User: Here is a nanobody design against a PAS domain S-box protein from Propionibacteriaceae.

Target: MACPGHRGTWPGPGHRRDHTTARHRATRGPLMSESTETMTELAAAALDQAGDGIIVIDPAGIIQLWNEQATALFGFTAEQAIGQNVEIIIPERLREAHEHGFDAAMATGHLASDGKPRRTRGVTADGGKVYVTMTFAVINGADGAAVGAVAVAREYVKE

Starting nanobody: QVQLVESGGGSVQAGGSLRLSCAASGSISSIDAMGWYRQAPGKQRELVAAIFSSGRTKYADFVKGRFTISRDNAKNTVYLQMNSLKPEDTAVYYCKAEKLKDDVPFGVDAYWGQGTQVTVSS

Modelled complex:
């Protein structure tokens, strides 16, 4: 009597045996459309491959996304930056002002700069100083509550 | 130091209109955003509308097209035109002005007015 073997890319629940990590088959039938998964993959690739630095932080200020250009600007690898407070790129003397303004933006769901490009002073991984041109936006969830913020950065060019 | 003077509050019947004004004075050379917040008894203060130095505006979802924020840059005054008022709009309305701090990612100085009462009767 043949039992239908069922091993996808994710490990299925195997009784016979042997070997595996538990693989995550698409349960409930992966009824999510291919276009939805493709758009999710394209969005992630676009963020990582963008020509500017992109940093996403949660309401506690913890870095959730750090693309390759952010590494070029600030010197931290994604492994070093993700999970850290964004203060690692903020000069110590400016951190208190940043925290007060950031907390207010998270509480209100909006931000006075409104995407206006601004010269911003940063600190690099080796302790050096960098100036970048940045824009900032609050990320709002479906109910309008802030769920984080995004910064887009490029090298500051005087003129 | 920025000072804000609000006016235009009062009582109206449901369906009526009010226009709030907020004039900014003092050290106003770099106000980056102005807006209106409201607080009903027992509730947290919430954004109603904001206007930015670019002219762009932002509204809370509950406004649903009933309110319009506008600005007179020459007078450093913002207005909130409130139409189709409902009893749920009853609250103290506060004006806020924000100035960005140089070189700080999210740094702002915020200034608040003392508030003006809006009461909407059934």
């Amino acid at each position: 009597m043949a039992c239908p073997g069922h091993r996808g890319t994710w490990p299925g629940p195997g009784h016979r045996r042997d070997h595996t990590t538990a693989r995550h088959r698409a349960t409930r039938g992966p009824l999510m459309s291919e276009s939805t998964e493709t758009m999710t993959e394209l969005a992630a690739a676009a963020l990582d491959q963008a020509g500017d630095g992109i940093i996403v932080i949660d309401p506690a200020g913890i870095i959730q996304l750090w693309n390759e250009q952010a590494t070029a600007l600030f010197g931290f690898t994604a492994e070093q930056a993700i999970g850290q407070n964004v203060e690692i790129i903020i000069p110590e003397r400016l951190r208190e002002a940043h925290e007060h303004g950031f907390d207010a933006a998270m509480a209100t769901g909006h931000l006075a700069s409104d995407g206006k490009p601004r010269r911003t002073r940063g600190v690099t991984a080796d302790g050096g100083k960098v100036y970048v041109t940045m824009t900032f936006a609050v990320i709002n969830g479906a109910d309008g509550a802030a769920v984080g913020a995004v910064a887009v950065a490029r090298e500051y060019v005087k003129e | 130091q920025v000072q804000l003077v609000e006016s235009g509050g009062g009582s109206v019947q449901a369906g009526g209109s009010l226009r709030l004004s907020c004039a900014a004075s003092g050290s106003i050379s770099s106000i980056d955003a102005m807006g209106w917040y409201r607080q009903a008894p027992g509730k947290q203060r919430e954004l109603v509308a904001a206007i930015f130095s670019s002219g762009r505006t932002k509204y809370a979802d509950f406004v649903k097209g009933r309110f319009t924020i506008s600005r007179d840059n020459a007078k450093n005054t913002v207005y909130l035109q409130m139409n189709s008022l409902k009893p749920e709009d009853t609250a103290v309305y506060y004006c806020k002005a924000e100035k960005l701090k140089d070189d700080v990612p999210f740094g702002v100085d915020a200034y608040w007015g003392q508030g003006t009462q809006v009461t909407v009767s059934s």

How does it sit?

Model: The structures and binding outcomes here are all computed, with none measured. Numbering is sequential along each chain, not an antibody scheme.

The binder's CDR3 lies between a target helix and neighbouring strands. Its Asp103 forms a salt bridge with target Arg119, Val104 and Pro105 lie against target His98, and Phe106 nestles among target His98, Gly101, Phe102, Leu111, Phe136 and Ala149. CDR2 faces the target loop around His110 to Asp114, and CDR1's Asp32 pairs with target Lys116.

User: What does the swap Phe106Asp do?

Model: The mutant is predicted to bind far worse, with no reliable pose. A short, charged side chain probably cannot replace a ring in such a largely nonpolar pocket. The start remains the working design.

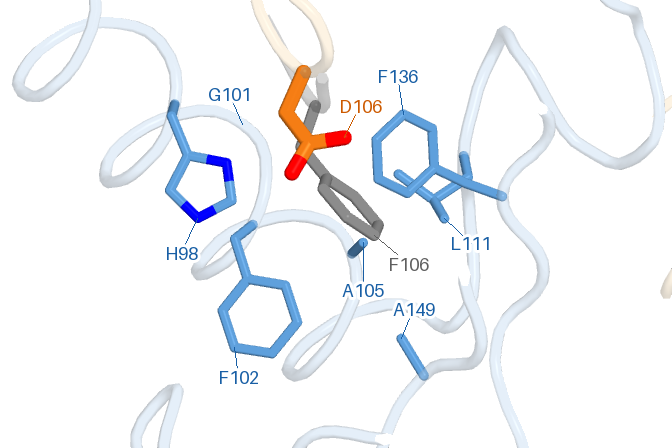
Close-up of Phe106Asp near target His98, Phe102, Leu111 and Phe136, with the old side chain gray, the new one orange and target residues blue. Each close-up shows one of several predicted models, with close polar atoms joined by dashes; the text counts only contacts that most of the models share.

User: And Ser53Pro, in CDR2?

Model: The modelled interface deteriorates, so serine stays. It only grazes target Lys116, and proline only grazes target Ala112. Those contacts explain little, though proline may constrain the loop unfavorably.

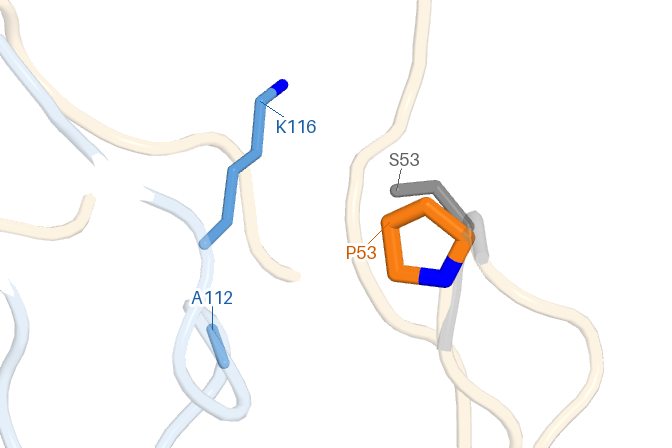
Close-up of Ser53Pro with target Ala112 and Lys116.

User: What about Asp32His/Asp103Arg?

Model: This mutant is predicted to bind much worse and is dropped. No dependable pose emerges. Both aspartates pair with positive target residues, Lys116 and Arg119, and an arginine at 103 would plausibly be repelled, but the two swaps cannot be judged separately.

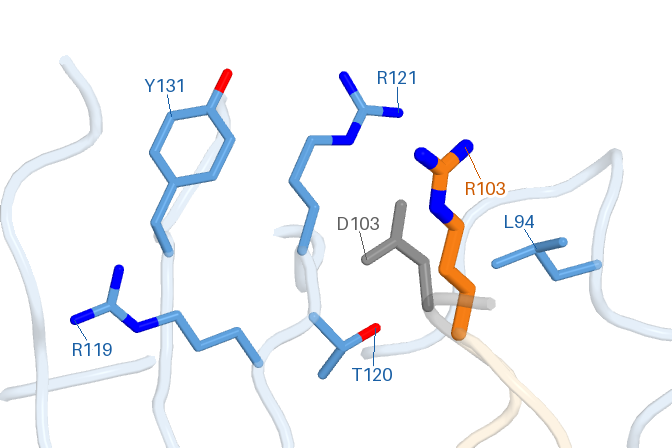
Close-up of Asp103Arg with target Arg119, Thr120 and Arg121.

User: How does Leu100Tyr fare in CDR3?

Model: Predicted binding is about the same, and leucine is kept. Tyrosine still touches target Ala112 and Arg118 but leaves Ser113. Meanwhile binder Ala33 and Phe52 shift from target Ala112 to Leu111, and binder Lys58 loses a hydrogen bond. The ring seems to fit without adding anything overall.

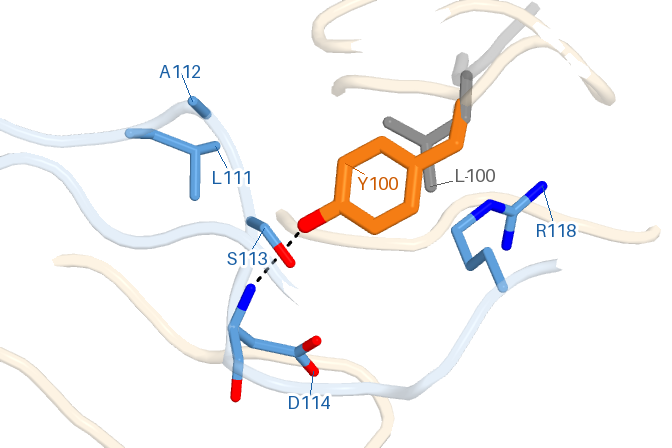
Close-up of Leu100Tyr with target Ala112, Ser113 and Arg118.

User: And Lys58Tyr/Phe106Tyr?

Model: The modelled interface deteriorates, and the working design is unchanged. The pair removes a lysine that hydrogen-bonds to target Gly109's backbone and touches His110, and adds a hydroxyl to the pocket ring. The pose is too uncertain to show which matters.

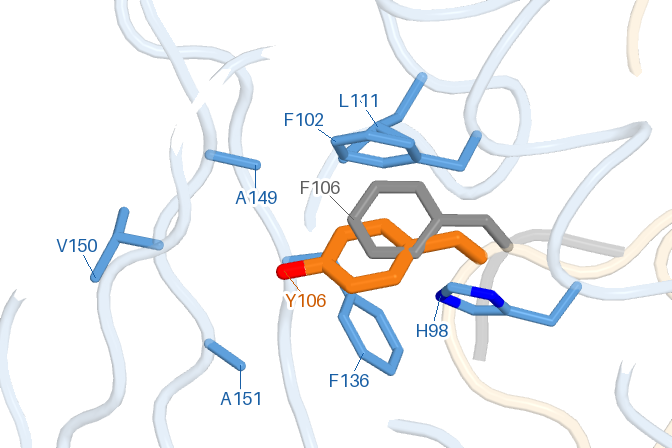
Close-up of Phe106Tyr with target His98, Phe102, Leu111 and Phe136.

User: What happens with Arg56Thr/Lys58Thr, both in CDR2?

Model: The modelled interface improves greatly, and this becomes the working design. Position 56 gives up a salt bridge with target Asp114 to rest on His110. Thr58 contacts target Thr108 and hydrogen-bonds to its backbone, replacing lysine's bond to Gly109. Binder Leu47 and Phe52 also reach Thr108, while binder Asp32 loses its salt bridge.

Shorter side chains may let this face settle against the end of the target helix, apparently outweighing two salt bridges. The credit belongs to the pair.

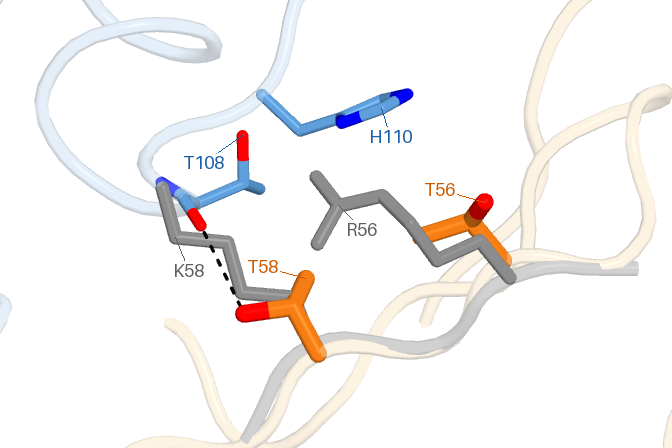
Close-up of Arg56Thr/Lys58Thr with target Thr108 and His110, the old binder laid onto the new pose.

User: What about Val104Thr, in CDR3?

Model: It is predicted to bind better and is carried forward. Threonine keeps valine's contacts with target Leu94 and His98, leaves Ala97, and hydrogen-bonds through its backbone to Arg118. Binder Lys101 gains contact with target Leu94 and binder Pro105 a backbone hydrogen bond to target Ser113, although binder Asp102 loses a salt bridge with Arg118. A similarly shaped but more polar side chain may suit this partly polar spot; no bond from the hydroxyl itself explains the gain.

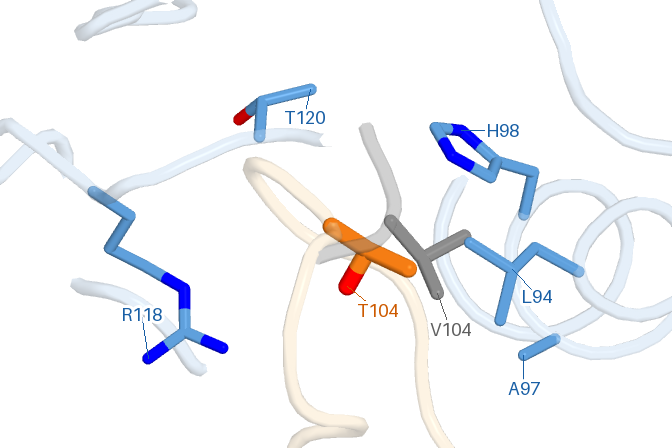
Close-up of Val104Thr with target Leu94, Ala97, His98 and Arg118.

User: And Glu98Asp/Gly107Leu?

Model: The modelled interface deteriorates sharply, leaving no trustworthy pose, and both swaps are discarded. Binder Glu98 only brushes target Ala104 and Ala112, and Gly107 skims target Ala97, His98 and Gly101. Leucine might crowd that helix, or the shorter acid might unsettle CDR3.

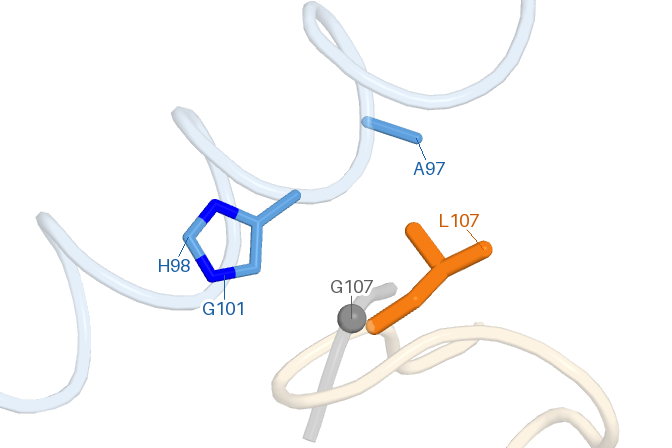
Close-up of Gly107Leu with target Ala97, His98 and Gly101.

User: How does Phe52Val/Phe106Trp do?

Model: It is predicted to bind worse, so both phenylalanines stay. Binder Phe52 covers target Thr108, His110, Leu111 and Ala112, whereas valine hardly reaches the loop. Tryptophan occupies the pocket and hydrogen-bonds to target His98's backbone, but loses Leu111. The thinner packing at 52 is a plausible cause, though tryptophan may contribute.

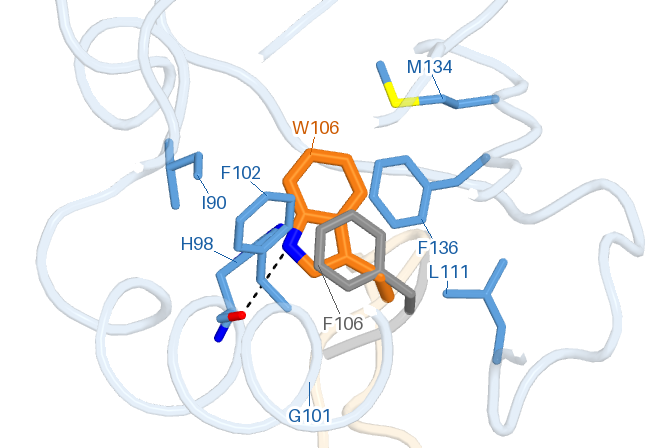
Close-up of Phe106Trp with target His98, Gly101, Phe102, Leu111 and Phe136.

User: And Phe52Tyr/Thr56Gly?

Model: The modelled interface deteriorates, and the mutant is set aside. Tyrosine hydrogen-bonds to target Thr108 and still touches His110, but no longer covers Leu111 or Ala112. Glycine loses threonine's contact with His110. One new hydrogen bond seemingly fails to repay the lost packing.

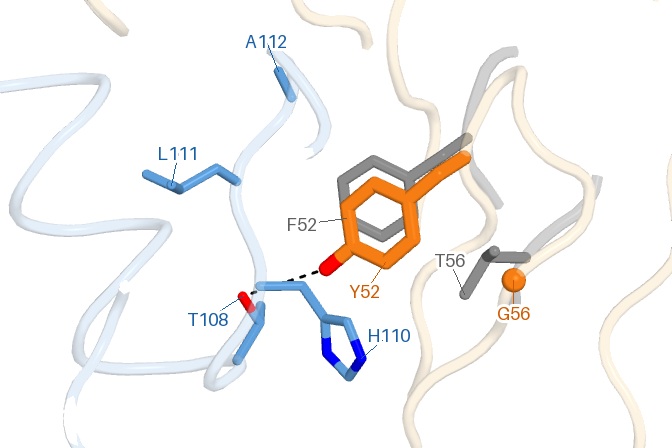
Close-up of Phe52Tyr/Thr56Gly with target Thr108, His110, Leu111 and Ala112.

User: What does Lys101Tyr do in CDR3?

Model: This mutant is predicted to bind far worse and has no convincing pose, so lysine stays. Lys101 lies along target Leu94 and Ala97, with its backbone hydrogen-bonded to Arg118. A broad, rigid ring may not fit where that slender chain does.

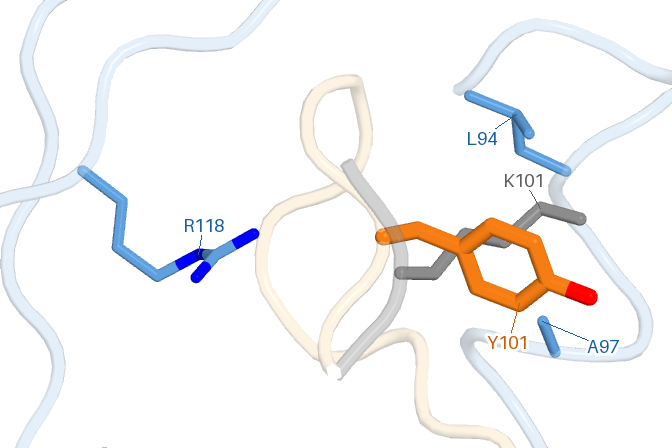
Close-up of Lys101Tyr with target Leu94, Ala97 and Arg118.

User: What about Asp32Tyr/Pro105Ala?

Model: The modelled interface deteriorates badly, and neither swap is kept. Tyr32 packs against target Ala112, which aspartate only grazes. Alanine keeps proline's contact with target Met134 but loses its packing against His98 and Thr120, and its backbone bonds to His98 and Arg118 instead of Ser113. Binder Phe52 and Leu100 also lose contacts with the target loop. Proline may both fill space and shape CDR3, though this pair cannot establish that.

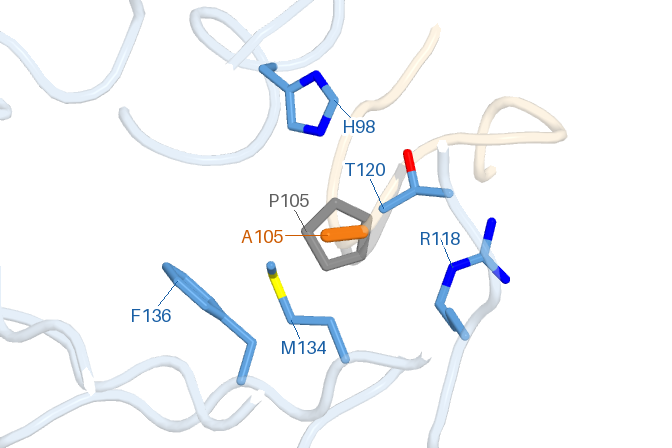
Close-up of Pro105Ala with target His98, Arg118, Thr120 and Met134.

User: And Thr104Glu?

Model: It is predicted to bind much worse, with no reliable pose, and threonine is retained. Valine and threonine both fit against target Leu94 and His98, so the site probably wants something compact and uncharged, despite the nearby target Arg118.

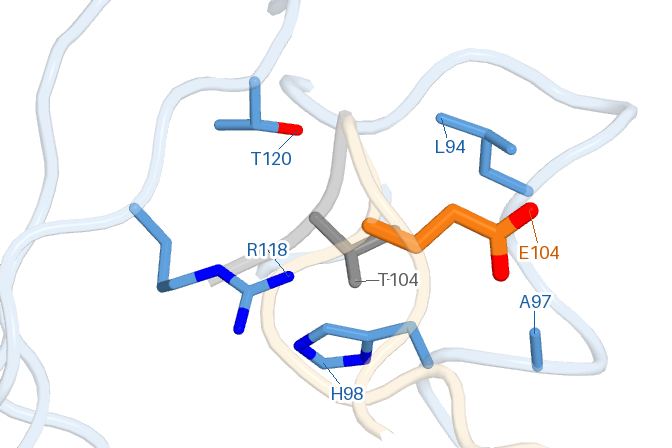
Close-up of Thr104Glu with target Leu94, His98, Arg118 and Thr120.

User: How about Leu100Ile/Asp103Asn?

Model: The modelled interface deteriorates, so the working design stands. Isoleucine holds target Ala112 and Ser113 but loses Arg118. Asparagine preserves the backbone pairing and packing with target Arg121, yet makes a hydrogen bond to Arg119 in place of the salt bridge. Either loss could account for the result.

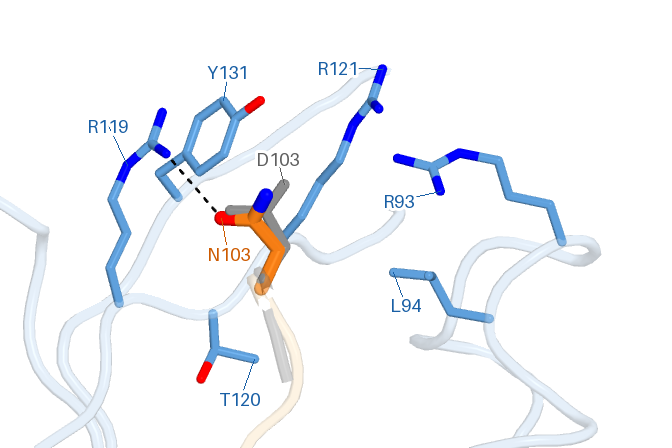
Close-up of Asp103Asn with target Arg119, Thr120 and Arg121.

User: What happens with Phe52Leu/Phe106Leu?

Model: The mutant is predicted to bind far worse and is not taken forward. Leu52 touches only target Asp114, abandoning the patch from Thr108 to Ala112. Leu106 reaches the same pocket residues as phenylalanine, but binder Asp103 loses its hold on target Arg119 and Arg121. Removing both rings appears to disturb the interface well beyond the swapped positions.

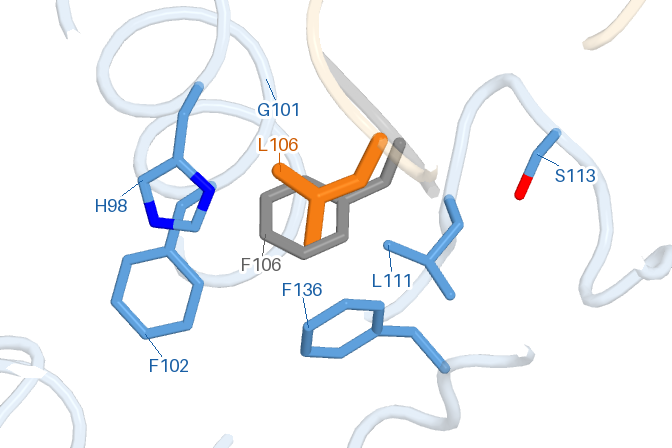
Close-up of Phe106Leu with target His98, Phe102, Leu111 and Phe136.

User: And Ser54Tyr/Phe106Tyr?

Model: The modelled interface improves, making this the working design. In CDR2, serine only brushes target Asp114, while Tyr54 packs against it and hydrogen-bonds to Leu111's backbone. Tyr106 leaves target Leu111 but keeps His98, Gly101, Phe102 and Phe136, adding a hydrogen bond to His98.

Both tyrosines combine packing with a polar bond, which may explain the gain, but neither is tested alone. Phe106Tyr also appears in the poorer mutant with Lys58Tyr, so its partner swap or the surrounding design evidently matters.

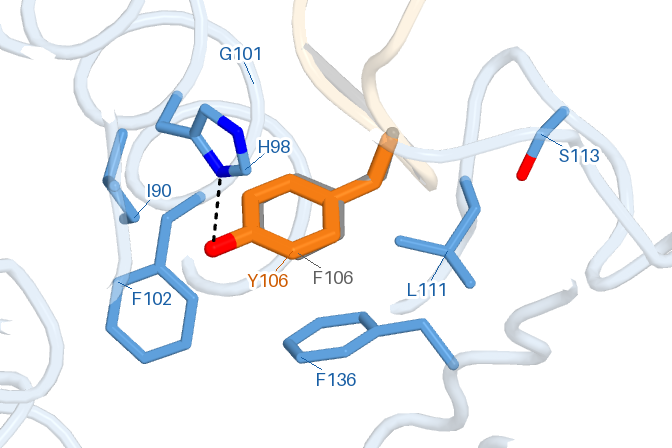
Close-up of Phe106Tyr with target His98, Gly101, Phe102, Leu111 and Phe136.

User: What about Thr58Ile/Tyr106Arg?

Model: It is predicted to bind far worse, with no dependable pose, and is discarded. Isoleucine removes a hydroxyl beside target Thr108 and His110, and arginine brings a charge to the pocket lined by target Phe102 and Phe136. The charge is a likely problem, given the aspartate result there, but is not isolated.

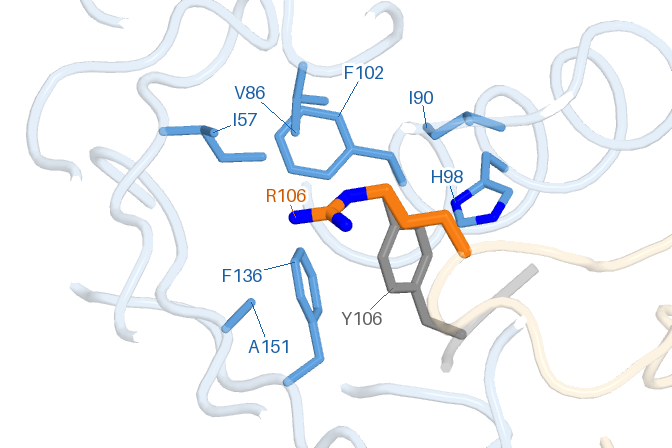
Close-up of Tyr106Arg with target His98, Phe102 and Phe136, the mutant laid onto the earlier design's pose.

User: Which design comes out best overall?

Model: The one carrying Ser54Tyr/Arg56Thr/Lys58Thr/Val104Thr/Phe106Tyr. It is predicted to bind far better than the start, and its interface is modelled with confidence.

Final nanobody: QVQLVESGGGSVQAGGSLRLSCAASGSISSIDAMGWYRQAPGKQRELVAAIFSYGTTTYADFVKGRFTISRDNAKNTVYLQMNSLKPEDTAVYYCKAEKLKDDTPYGVDAYWGQGTQVTVSS

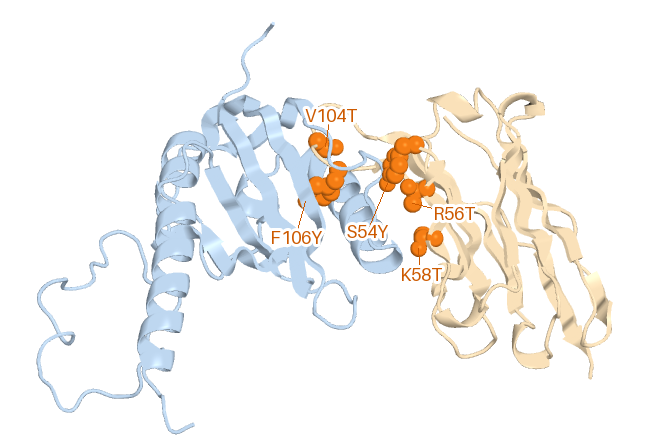
The whole final complex, with the target pale blue, the binder pale orange and side chains that differ from the start as orange spheres.

User: So what does this target want from a binder?

Model: The predictions favor a CDR3 anchored by phenylalanine or tyrosine at binder position 106, in the pocket formed by target His98, Gly101, Phe102 and Phe136. Around it, they favor slender Lys101 and compact Thr104 against the helix, Pro105 against target His98, Thr120 and Met134, and an acid at 103 facing target Arg119. Binder position 100 accepts leucine or tyrosine in the starting design.

In CDR2, they favor phenylalanine at 52 across target Thr108 to Ala112, short threonines at 56 and 58, and tyrosine at 54 beside target Asp114. Several of these preferences rest on paired swaps, so individual contributions are uncertain.

The clearest things to avoid are acids at binder positions 104 and 106, tyrosine at 101 and proline at 53. Less certainly, the predictions also disfavor shrinking 52, enlarging Gly107, replacing Pro105, putting arginine at 106 and removing the negative charge at 103.